# Fitting a helical minibinder to a jacalin-type lectin domain

The surface covered by the binder takes in a short helix, parts of several strands and the neighbouring loops. It belongs to a jacalin-type lectin domain-containing protein from Adineta steineri, and it mixes charged and hydrophobic side chains with backbone groups that can form hydrogen bonds.

Target sequence: MTDKLAGGSGGIPFNDAELLDSSKIYAPQIISMTQGTYASVLVVGMIQITYAADDGTSFAAPKHGNLGEASNTTTCGSFNLQPDEKIIQVNGRYSARINSLQFVTTKNRQVPDPACGGTDGAMFTDSKLGYYLSFISGRSGVTLDAIQFHWVKFLGMTYN

Starting binder, 81 residues: SLEEMLEEVKNNIDFNAGVTEDLVEILREAKEMERESSGEDKKIYKEIVEVLIKMIMNLYSIGDDLEYIKALLEEEIARRQ

Predicted structure:
């Protein structure tokens, strides 16, 4: 069981599920992230997920984090998942904030490669066997301060 | 003073978070009303839900900006010590 919140206590809480339709099952379709230097550490400066529902509709959730140009902020890319592609593991690092993130998919992709952010802080891995990532919650302010991953079970139609 | 500005920013962060939480609760109620409604009432609740989502997204953005201002003030206070 992974109910851990990675990162620190700064920022304001968010939960993408609050903005989603509770009658549907969602998974990330597009993940956009930035990185930049904050407090002398290369960190994840922003994450934004566009979710796809099981009925094919999508929702662009808000950006979490707002690290600006003065912090040498650059994009880590925008990653489109295929309709049959799910995230099954998250790798990262944290200290007071989220220092790095990388997602692993059912198509054996690591996105981004290399991970978004830097190499400081404690490593973490989050996954749940037989589950895929549905949505995120956490804390954010000027950076992504904390993150928690919420998993949903692969139903019996995982084979094509 | 910088310390007074920092305290005011912290208070506004807390206030913004509280308003956000209140609107999320209203959103939950509006979603329930939409689900239970039909016809014209359902259309009205759907519009309320859409507006509440936009408001909450804006409040997240304001919260992020307030946290950035807080960080700038904390950095400047530390520099002067």
């Amino acid at each position: 069981m992974t109910d851990k919140l990675a990162g620190g206590s700064g920022g304001i809480p968010f939960n993408d599920a609050e903005l989603l339709d509770s009658s549907k099952i969602y998974a990330p379709q597009i993940i956009s992230m930035t990185q930049g230097t904050y407090a002398s550490v290369l960190v994840v400066g922003m994450i934004q997920i566009t979710y796809a529902a099981d009925d094919g509709t999508s929702f662009a959730a808000p950006k979490h984090g707002n690290l600006g140009e003065a912090s040498n902020t650059t994009t880590c890319g925008s990653f489109n998942l295929q309709p049959d592609e799910k995230i099954i593991q998250v790798n990262g690092r944290y200290s007071a904030r989220i220092n790095s993130l990388q997602f692993v998919t059912t198509k054996n992709r690591q996105v981004p490669d290399p991970a978004c952010g830097g190499t400081d802080g404690a490593m973490f891995t989050d996954s749940k066997l037989g589950y895929y990532l549905s949505f995120i919650s956490g804390r954010s302010g000027v950076t992504l301060d904390a993150i928690q991953f919420h998993w949903v079970k692969f139903l019996g139609m995982t084979y094509n | 003073s910088l310390e007074e500005m920092l305290e005011e920013v912290k208070n506004n962060i807390d206030f913004n978070a509280g308003v956000t939480e209140d609107l999320v609760e209203i959103l939950r109620e509006a979603k329930e009303m939409e689900r239970e409604s039909s016809g014209e009432d359902k259309k009205i609740y759907k519009e309320i839900v859409e507006v509440l989502i936009k408001m909450i997204m804006n409040l997240y953005s304001i919260g992020d900006d307030l946290e950035y201002i807080k960080a700038l003030l904390e950095e400047e206070i530390a520099r002067r010590q």

Nobody has measured binding here; every structure and outcome comes from a computational prediction. Each step makes substitutions in the best design so far and is judged against it. At first that is the starting binder, which the model cannot place on the target with confidence.

## The middle of helix 2 and the end of helix 1

Problem 1. Binder Met57, on helix 2, has no established contacts. M57K would impair predicted recognition of the target. True?

Solution. Not true; predicted recognition stays about steady. Lys57 lies against target Phe59 and Pro62 and hydrogen-bonds to the backbone of Ala60. These contacts bring no clear advantage, and the substitution is not kept.

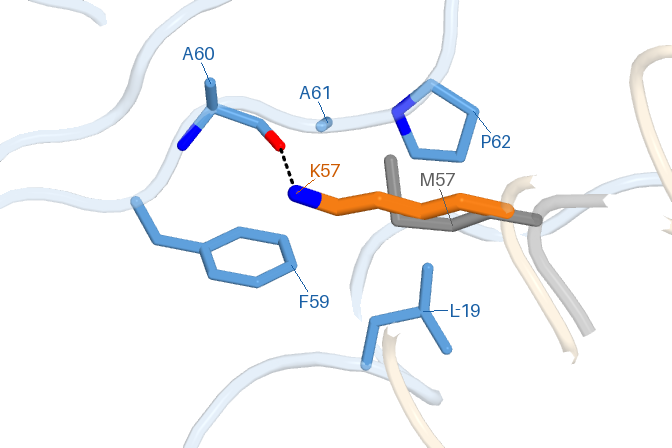
M57K near target Phe59, Ala60 and Pro62, with the old side chain gray, the new one orange and the target's residues blue. Each close-up shows one of several predicted models, with close polar atoms joined by dashes; the discussion ignores those that don't recur across predictions.

Problem 2. Binder Asp64, on helix 2, also lacks a known partner. Is D64Q expected to keep, gain or lose binding?

Solution. It is expected to keep roughly the same binding. Gln64 hydrogen-bonds to the backbone of target Lys63, apparently too little to matter, and the starting design stays.

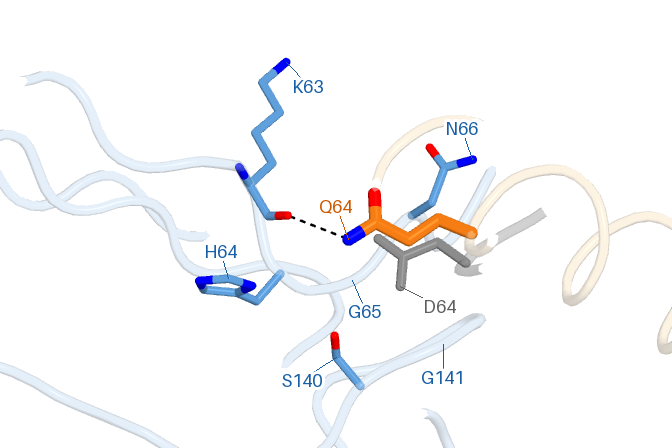
D64Q near target Lys63, Gly65 and Asn66.

Problem 3. Neither binder Lys31, on helix 1, nor Met57 has a defined contact. Does K31R/M57L give the target a stronger predicted partner?

Solution. No, a weaker one is predicted. The variant has no reliable placement either, so no contacts explain the decline. Both substitutions are dropped.

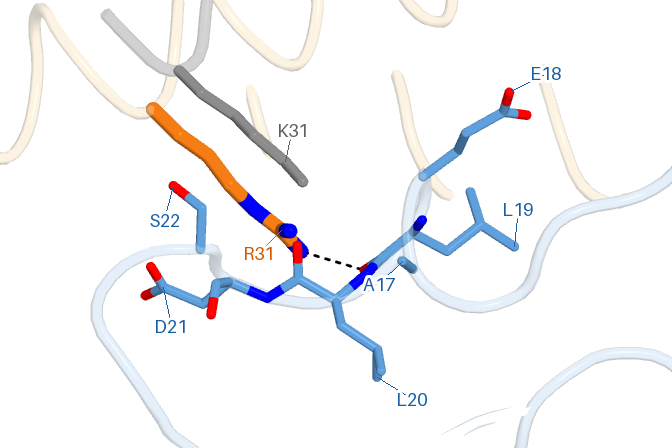
K31R near target Glu18, Leu19 and Leu20.

## Helix 2 along the loops, and the helix around target Glu18

Problem 4. Binder Gly63 and Ala71 are small helix 2 residues without established contacts. G63L/A71F would impair predicted recognition. True?

Solution. Not true; recognition is predicted to improve, and this becomes the best design so far. The binder now has a defined position, with Leu63 against target Ile12 and Phe71 against target Tyr38 and Val142. Larger hydrophobic side chains probably reach surface that the small ones cannot, though the credit cannot be divided between them.

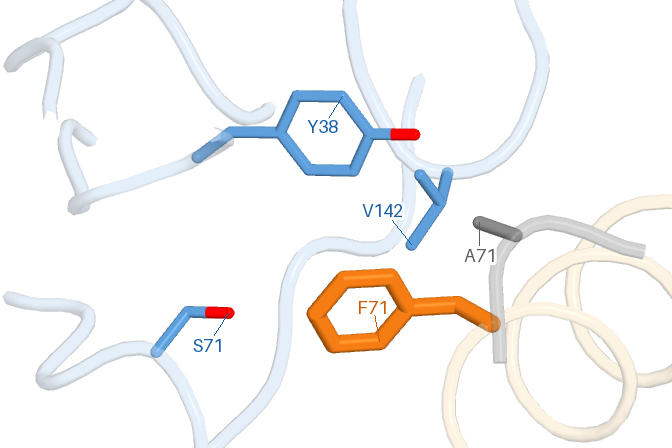
A71F near target Tyr38, Ser71 and Val142.

Problem 5. Binder Arg28, on helix 1, forms a salt bridge with target Glu18, and binder Asp65, on helix 2, hydrogen-bonds to target Asn66. Should R28H/D65Y keep, gain or lose binding?

Solution. It is predicted to lose a great deal and is set aside. The model no longer settles on a placement. Histidine is shorter than arginine and mostly uncharged, while tyrosine is much bulkier than aspartate, so either polar link could be broken.

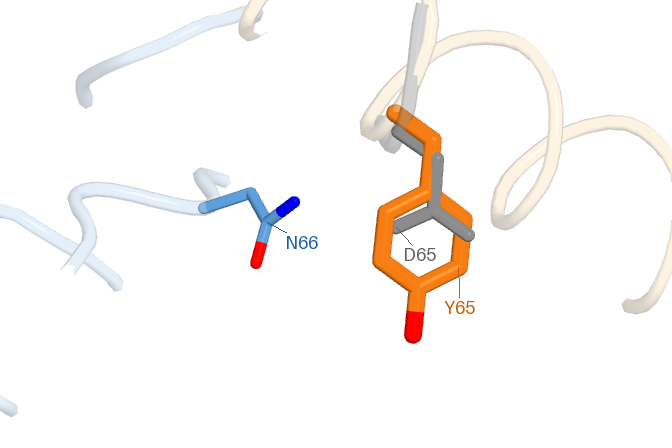
D65Y near target Asn66.

Problem 6. Binder Arg28 pairs with target Glu18. Does R28K, which retains the positive charge, make a stronger predicted partner?

Solution. No, the prediction is weaker, so arginine stays. Lys28 only grazes Glu18, and binder Tyr68 loses its packing against target Gly68. Charge alone seems insufficient: arginine reaches farther, and its flat guanidinium group can engage both oxygens of a carboxylate.

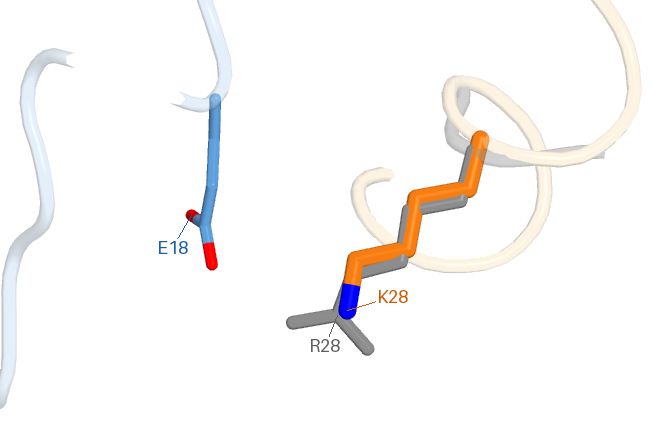
R28K near target Glu18.

## The face toward target Tyr38 and Val142

Problem 7. Binder Ala17, on helix 1, rests on target Ile12. On helix 2, Phe71 covers target Tyr38 and Val142, and Leu72 brushes target Ala70. A17Q/F71E/L72M would impair predicted recognition. True?

Solution. True; predicted recognition is severely impaired, and none of the three is kept. No dependable placement remains. Putting polar glutamine and charged glutamate against hydrophobic surface is a plausible cause, but neither is tested alone.

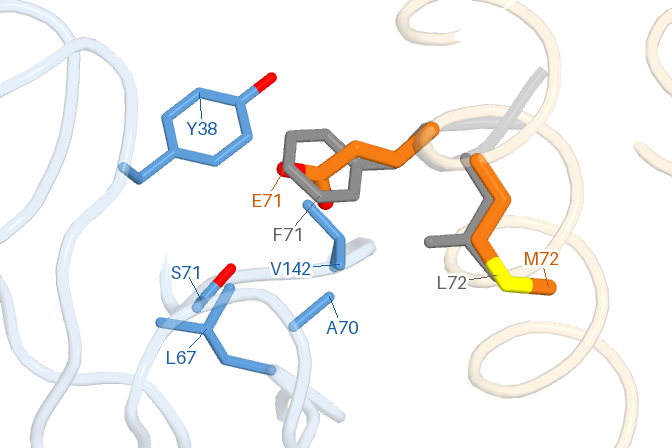
F71E/L72M, laid onto the earlier design's pose, near target Tyr38, Ala70 and Val142.

Problem 8. Binder Tyr68, on helix 2, lies against target Gly68 and Val142 and hydrogen-bonds to the backbone of Ala70. Is Y68N likely to keep, gain or lose binding?

Solution. It is likely to lose binding, so tyrosine stays. The binder's position becomes uncertain. Asparagine can form hydrogen bonds, but it probably lacks the reach and the broad ring needed to lie along this loop.

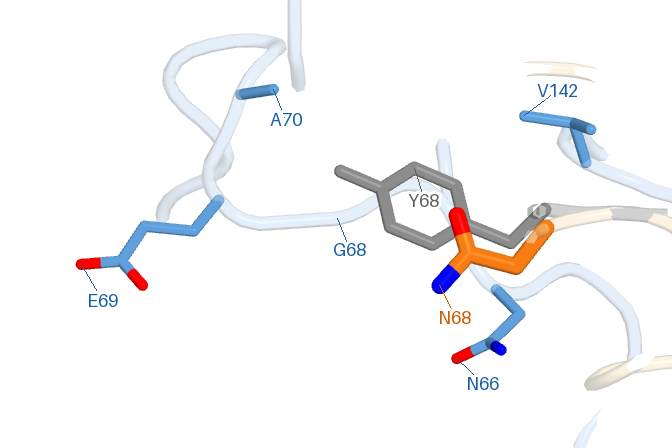
Y68N near target Gly68, Ala70 and Val142.

Problem 9. Binder Phe71 spans target Tyr38 and Val142, while binder Leu72 hardly meets target Ala70. Does F71L/L72I give a stronger predicted partner?

Solution. No, a weaker one is expected, and the pair is discarded. Leu71 still meets Val142 but misses Tyr38, and Ile72 makes no consistent contact. Spanning both target residues may take a full aromatic ring, although isoleucine, which suits helices less well than leucine, could contribute to the loss.

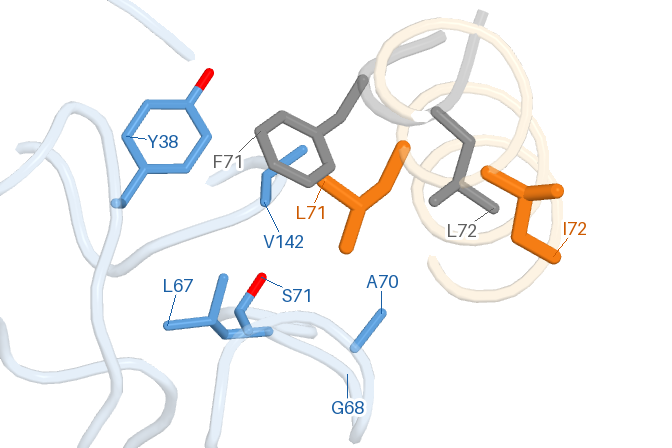
F71L/L72I near target Tyr38, Ala70 and Val142.

Problem 10. Binder Tyr68 touches target Gly68, Ala70 and Val142, and binder Phe71 touches Tyr38 and Val142. Y68K/F71H would impair predicted recognition. True?

Solution. True; recognition is predicted to suffer, and both original rings stay. The variant cannot be placed with confidence. Flexible, charged lysine and smaller, more polar histidine probably cover the area around Val142 less well.

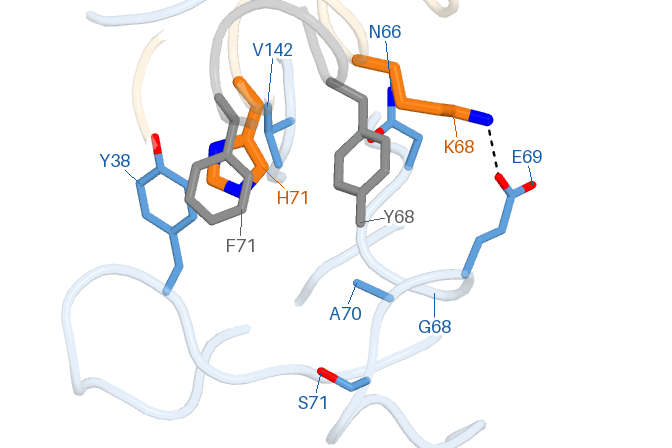
Y68K/F71H near target Tyr38, Gly68, Ala70 and Val142.

## Around target Glu18, Phe59 and Asn66

Problem 11. Binder Val24, on helix 1, sits against target Glu18. Would you expect V24L to keep, gain or lose binding?

Solution. A large gain is predicted, making this the best design so far. Leu24 sits against the same Glu18. Elsewhere, binder Glu67 picks up target Val142, and binder Met57 leaves target Phe59. The contacts do not fully explain so large an effect. Leucine may fit better against the carbon stem of the glutamate, and it favors helices more than valine does.

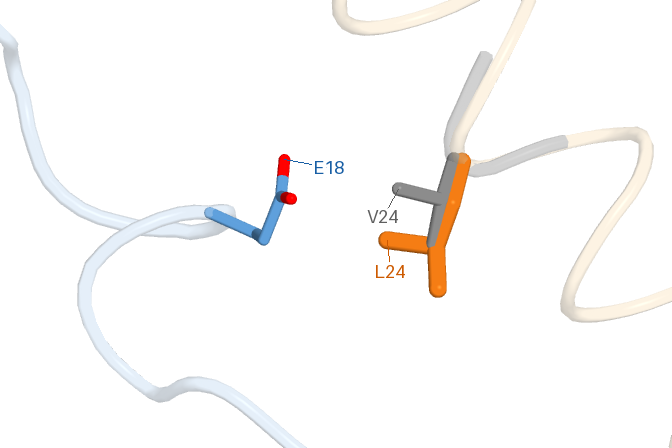
V24L near target Glu18.

Problem 12. Binder Met57 now rests on target Pro62. In this background, does M57K make a stronger predicted partner?

Solution. No, a far weaker one is predicted, and methionine stays. Lys57 packs against target Phe59 and hydrogen-bonds to the Ala60 backbone, but does not reach Pro62. Binder Leu63 regains target Ile12, while binder Glu67 loses Val142. The helix may shift unfavorably. Since M57K is neutral in step 1, its effect appears to depend on the rest of the binder.

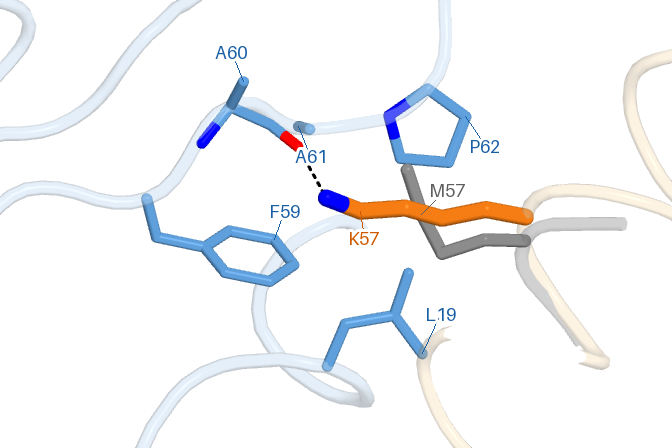
M57K near target Phe59, Ala60 and Pro62.

Problem 13. Binder Leu24 lies against target Glu18, while binder Asp65 and Leu72 only skim target Asn66 and Ala70, respectively. L24Q/D65T/L72I would impair predicted recognition. True?

Solution. True; the predicted loss is large, and all three are dropped. The model finds no trustworthy placement. Glutamine may undo the hydrophobic fit at position 24, and the two beta-branched replacements may also unsettle helix 2.

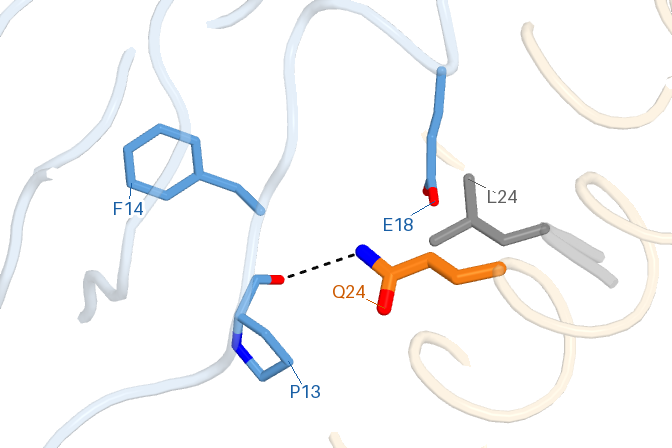
L24Q near target Pro13, Phe14 and Glu18.

Problem 14. On helix 2, binder Met57 touches target Pro62, Asp64 packs against target Asn66 and hydrogen-bonds to it through its own backbone, and Glu67 meets target Gly141 and Val142. Is M57K/D64N/E67S expected to keep, gain or lose binding?

Solution. It is expected to gain binding and becomes the best design so far. Lys57 again meets target Phe59 and the Ala60 backbone. Asn64 retains the Asn66 contacts and adds a hydrogen bond to the backbone of target Lys63. Ser67 still meets Gly141 and Val142, and binder Asp65 recovers its hydrogen bond to Asn66.

M57K alone does badly in step 12, so the difference lies in D64N/E67S, whose members are not separated. Asparagine can donate a hydrogen bond where aspartate cannot, and small, neutral serine may let the helix sit closer to the loop.

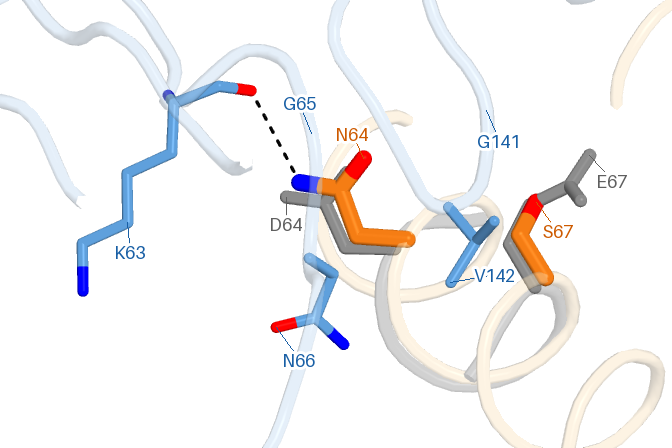
D64N/E67S near target Lys63, Asn66, Gly141 and Val142.

## From target Phe59 and Pro62 to the flanking loops

Problem 15. On helix 2, binder Ile53 rests on target Phe59 and binder Tyr60 on target Pro62. Does I53M/Y60V give a stronger predicted partner?

Solution. No, a much weaker one is predicted, and it is not kept. The binder loses its defined position. Aromatic rings stack well on proline, which valine cannot imitate, and flexible methionine may fit Phe59 less snugly. Either could be responsible.

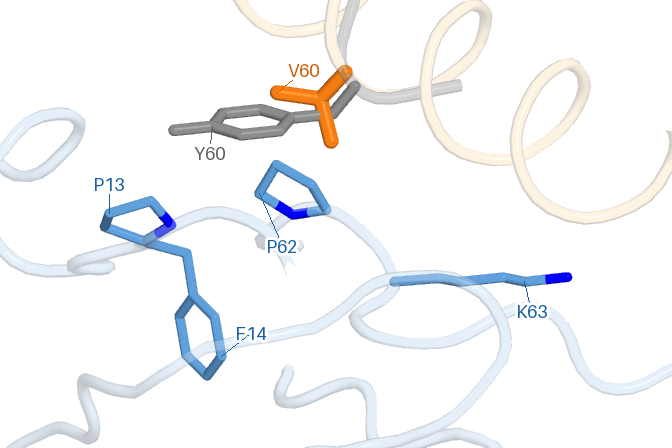
Y60V near target Pro13, Phe14 and Pro62.

Problem 16. On helix 1, binder Leu27 brushes target Glu18 and Leu19, and Lys31 hydrogen-bonds to the backbone of Glu18 and Leu20. Binder Tyr68 lies on target Gly68 and Val142 and bonds to the backbone of Glu69 and Ala70. L27E/K31M/Y68E would impair predicted recognition. True?

Solution. True; predicted recognition falls sharply, and the set is discarded. No reliable placement survives. The new glutamates may be repelled by target Glu18 and Glu69, and methionine cannot donate the hydrogen bonds that lysine does.

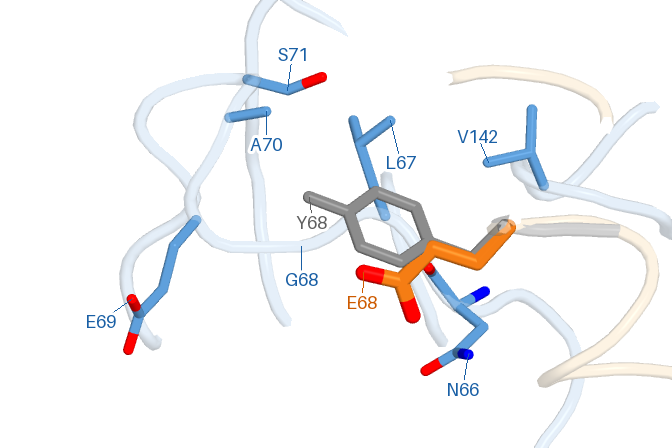
Y68E, laid onto the earlier design's pose, near target Gly68, Glu69, Ala70 and Val142.

Problem 17. Binder Lys31 bonds to the backbone of target Glu18 and Leu20, Lys57 meets target Phe59 and the Ala60 backbone, and Asp65 bonds to target Asn66. Should K31N/K57I/D65K keep, gain or lose binding?

Solution. It is predicted to lose heavily, leaving the best design so far unchanged. Its placement is uncertain, and all three polar links are at risk. Asparagine may be too short, the isoleucine side chain cannot hydrogen-bond, and lysine replaces an acceptor with a donor.

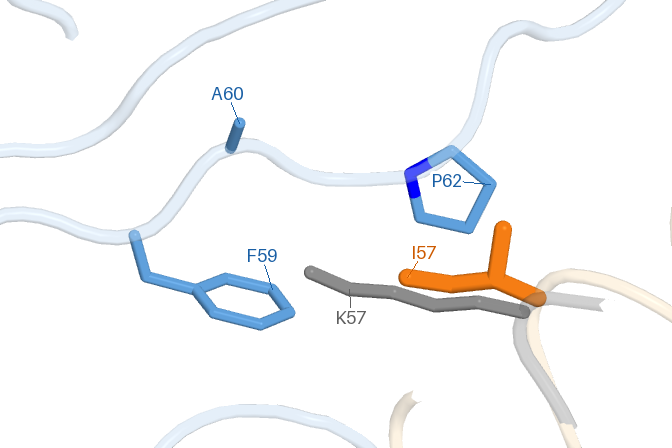
K57I near target Phe59, Ala60 and Pro62.

Problem 18. Binder Ser67 meets target Gly141 and Val142. Binder Tyr68 covers target Gly68 and Val142 and bonds to the Glu69 and Ala70 backbone, while Leu72 grazes Ala70. Does S67L/Y68W/L72I make a stronger predicted partner?

Solution. No, a far weaker one is expected, and it is dropped. Leu67 retains only Gly141, Trp68 moves onto target Leu67 and Ala70 without the backbone bonds, and Ile72 has no lasting contact. Binder Ala17 also loses target Ile12, and binder Asp65 its bond to Asn66. The added bulk probably displaces the binder.

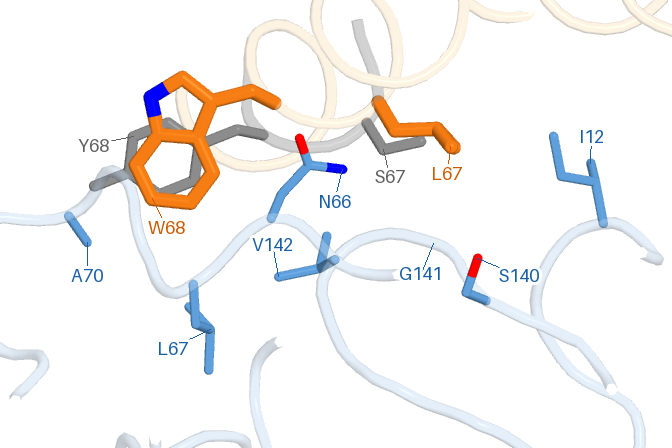
S67L/Y68W near target Leu67, Ala70, Gly141 and Val142.

## The whole interface

The best design overall comes from step 14 and carries V24L/M57K/G63L/D64N/E67S/A71F. It has a confidently modelled interface and is predicted to bind far better than the starting binder.

Final sequence: SLEEMLEEVKNNIDFNAGVTEDLLEILREAKEMERESSGEDKKIYKEIVEVLIKMIKNLYSILNDLSYIKFLLEEEIARRQ

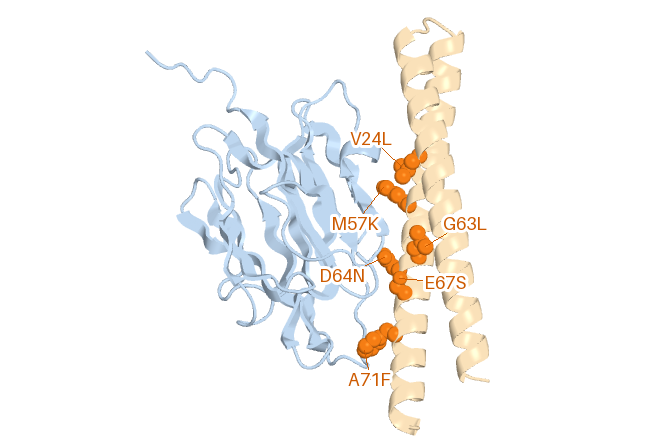
The final complex, with the target pale blue, the binder pale orange and the side chains that differ from the start as orange spheres.

On helix 1, the predictions favor leucine at 24 and arginine at 28, both facing target Glu18. Single substitutions support each choice. Binder Ala17 against target Ile12, and Lys31 bonded to the target backbone, complete this side.

On helix 2, they favor hydrophobic packing, with Ile53 on target Phe59, Ile56 on Leu19 and Tyr60 on Pro62. Binder Tyr68 supplies both a ring and backbone hydrogen bonds along the target's loop, and Phe71 spans target Tyr38 and Val142. Between these patches, compact polar residues suit the loops: binder Asn64 and Asp65 at target Asn66, and Ser67 at Gly141 and Val142. Binder Lys57 is favored only in the company of Asn64 and Ser67, and Leu63 has no steady contact in the final model.

The predictions disfavor replacing the aromatic residues at binder positions 60, 68 and 71, shortening Arg28, adding acids near target Glu18 and Glu69, and crowding positions 67 and 68 with larger side chains. Apart from R28K and Y68N, these warnings come from combined substitutions and are less certain for any one position.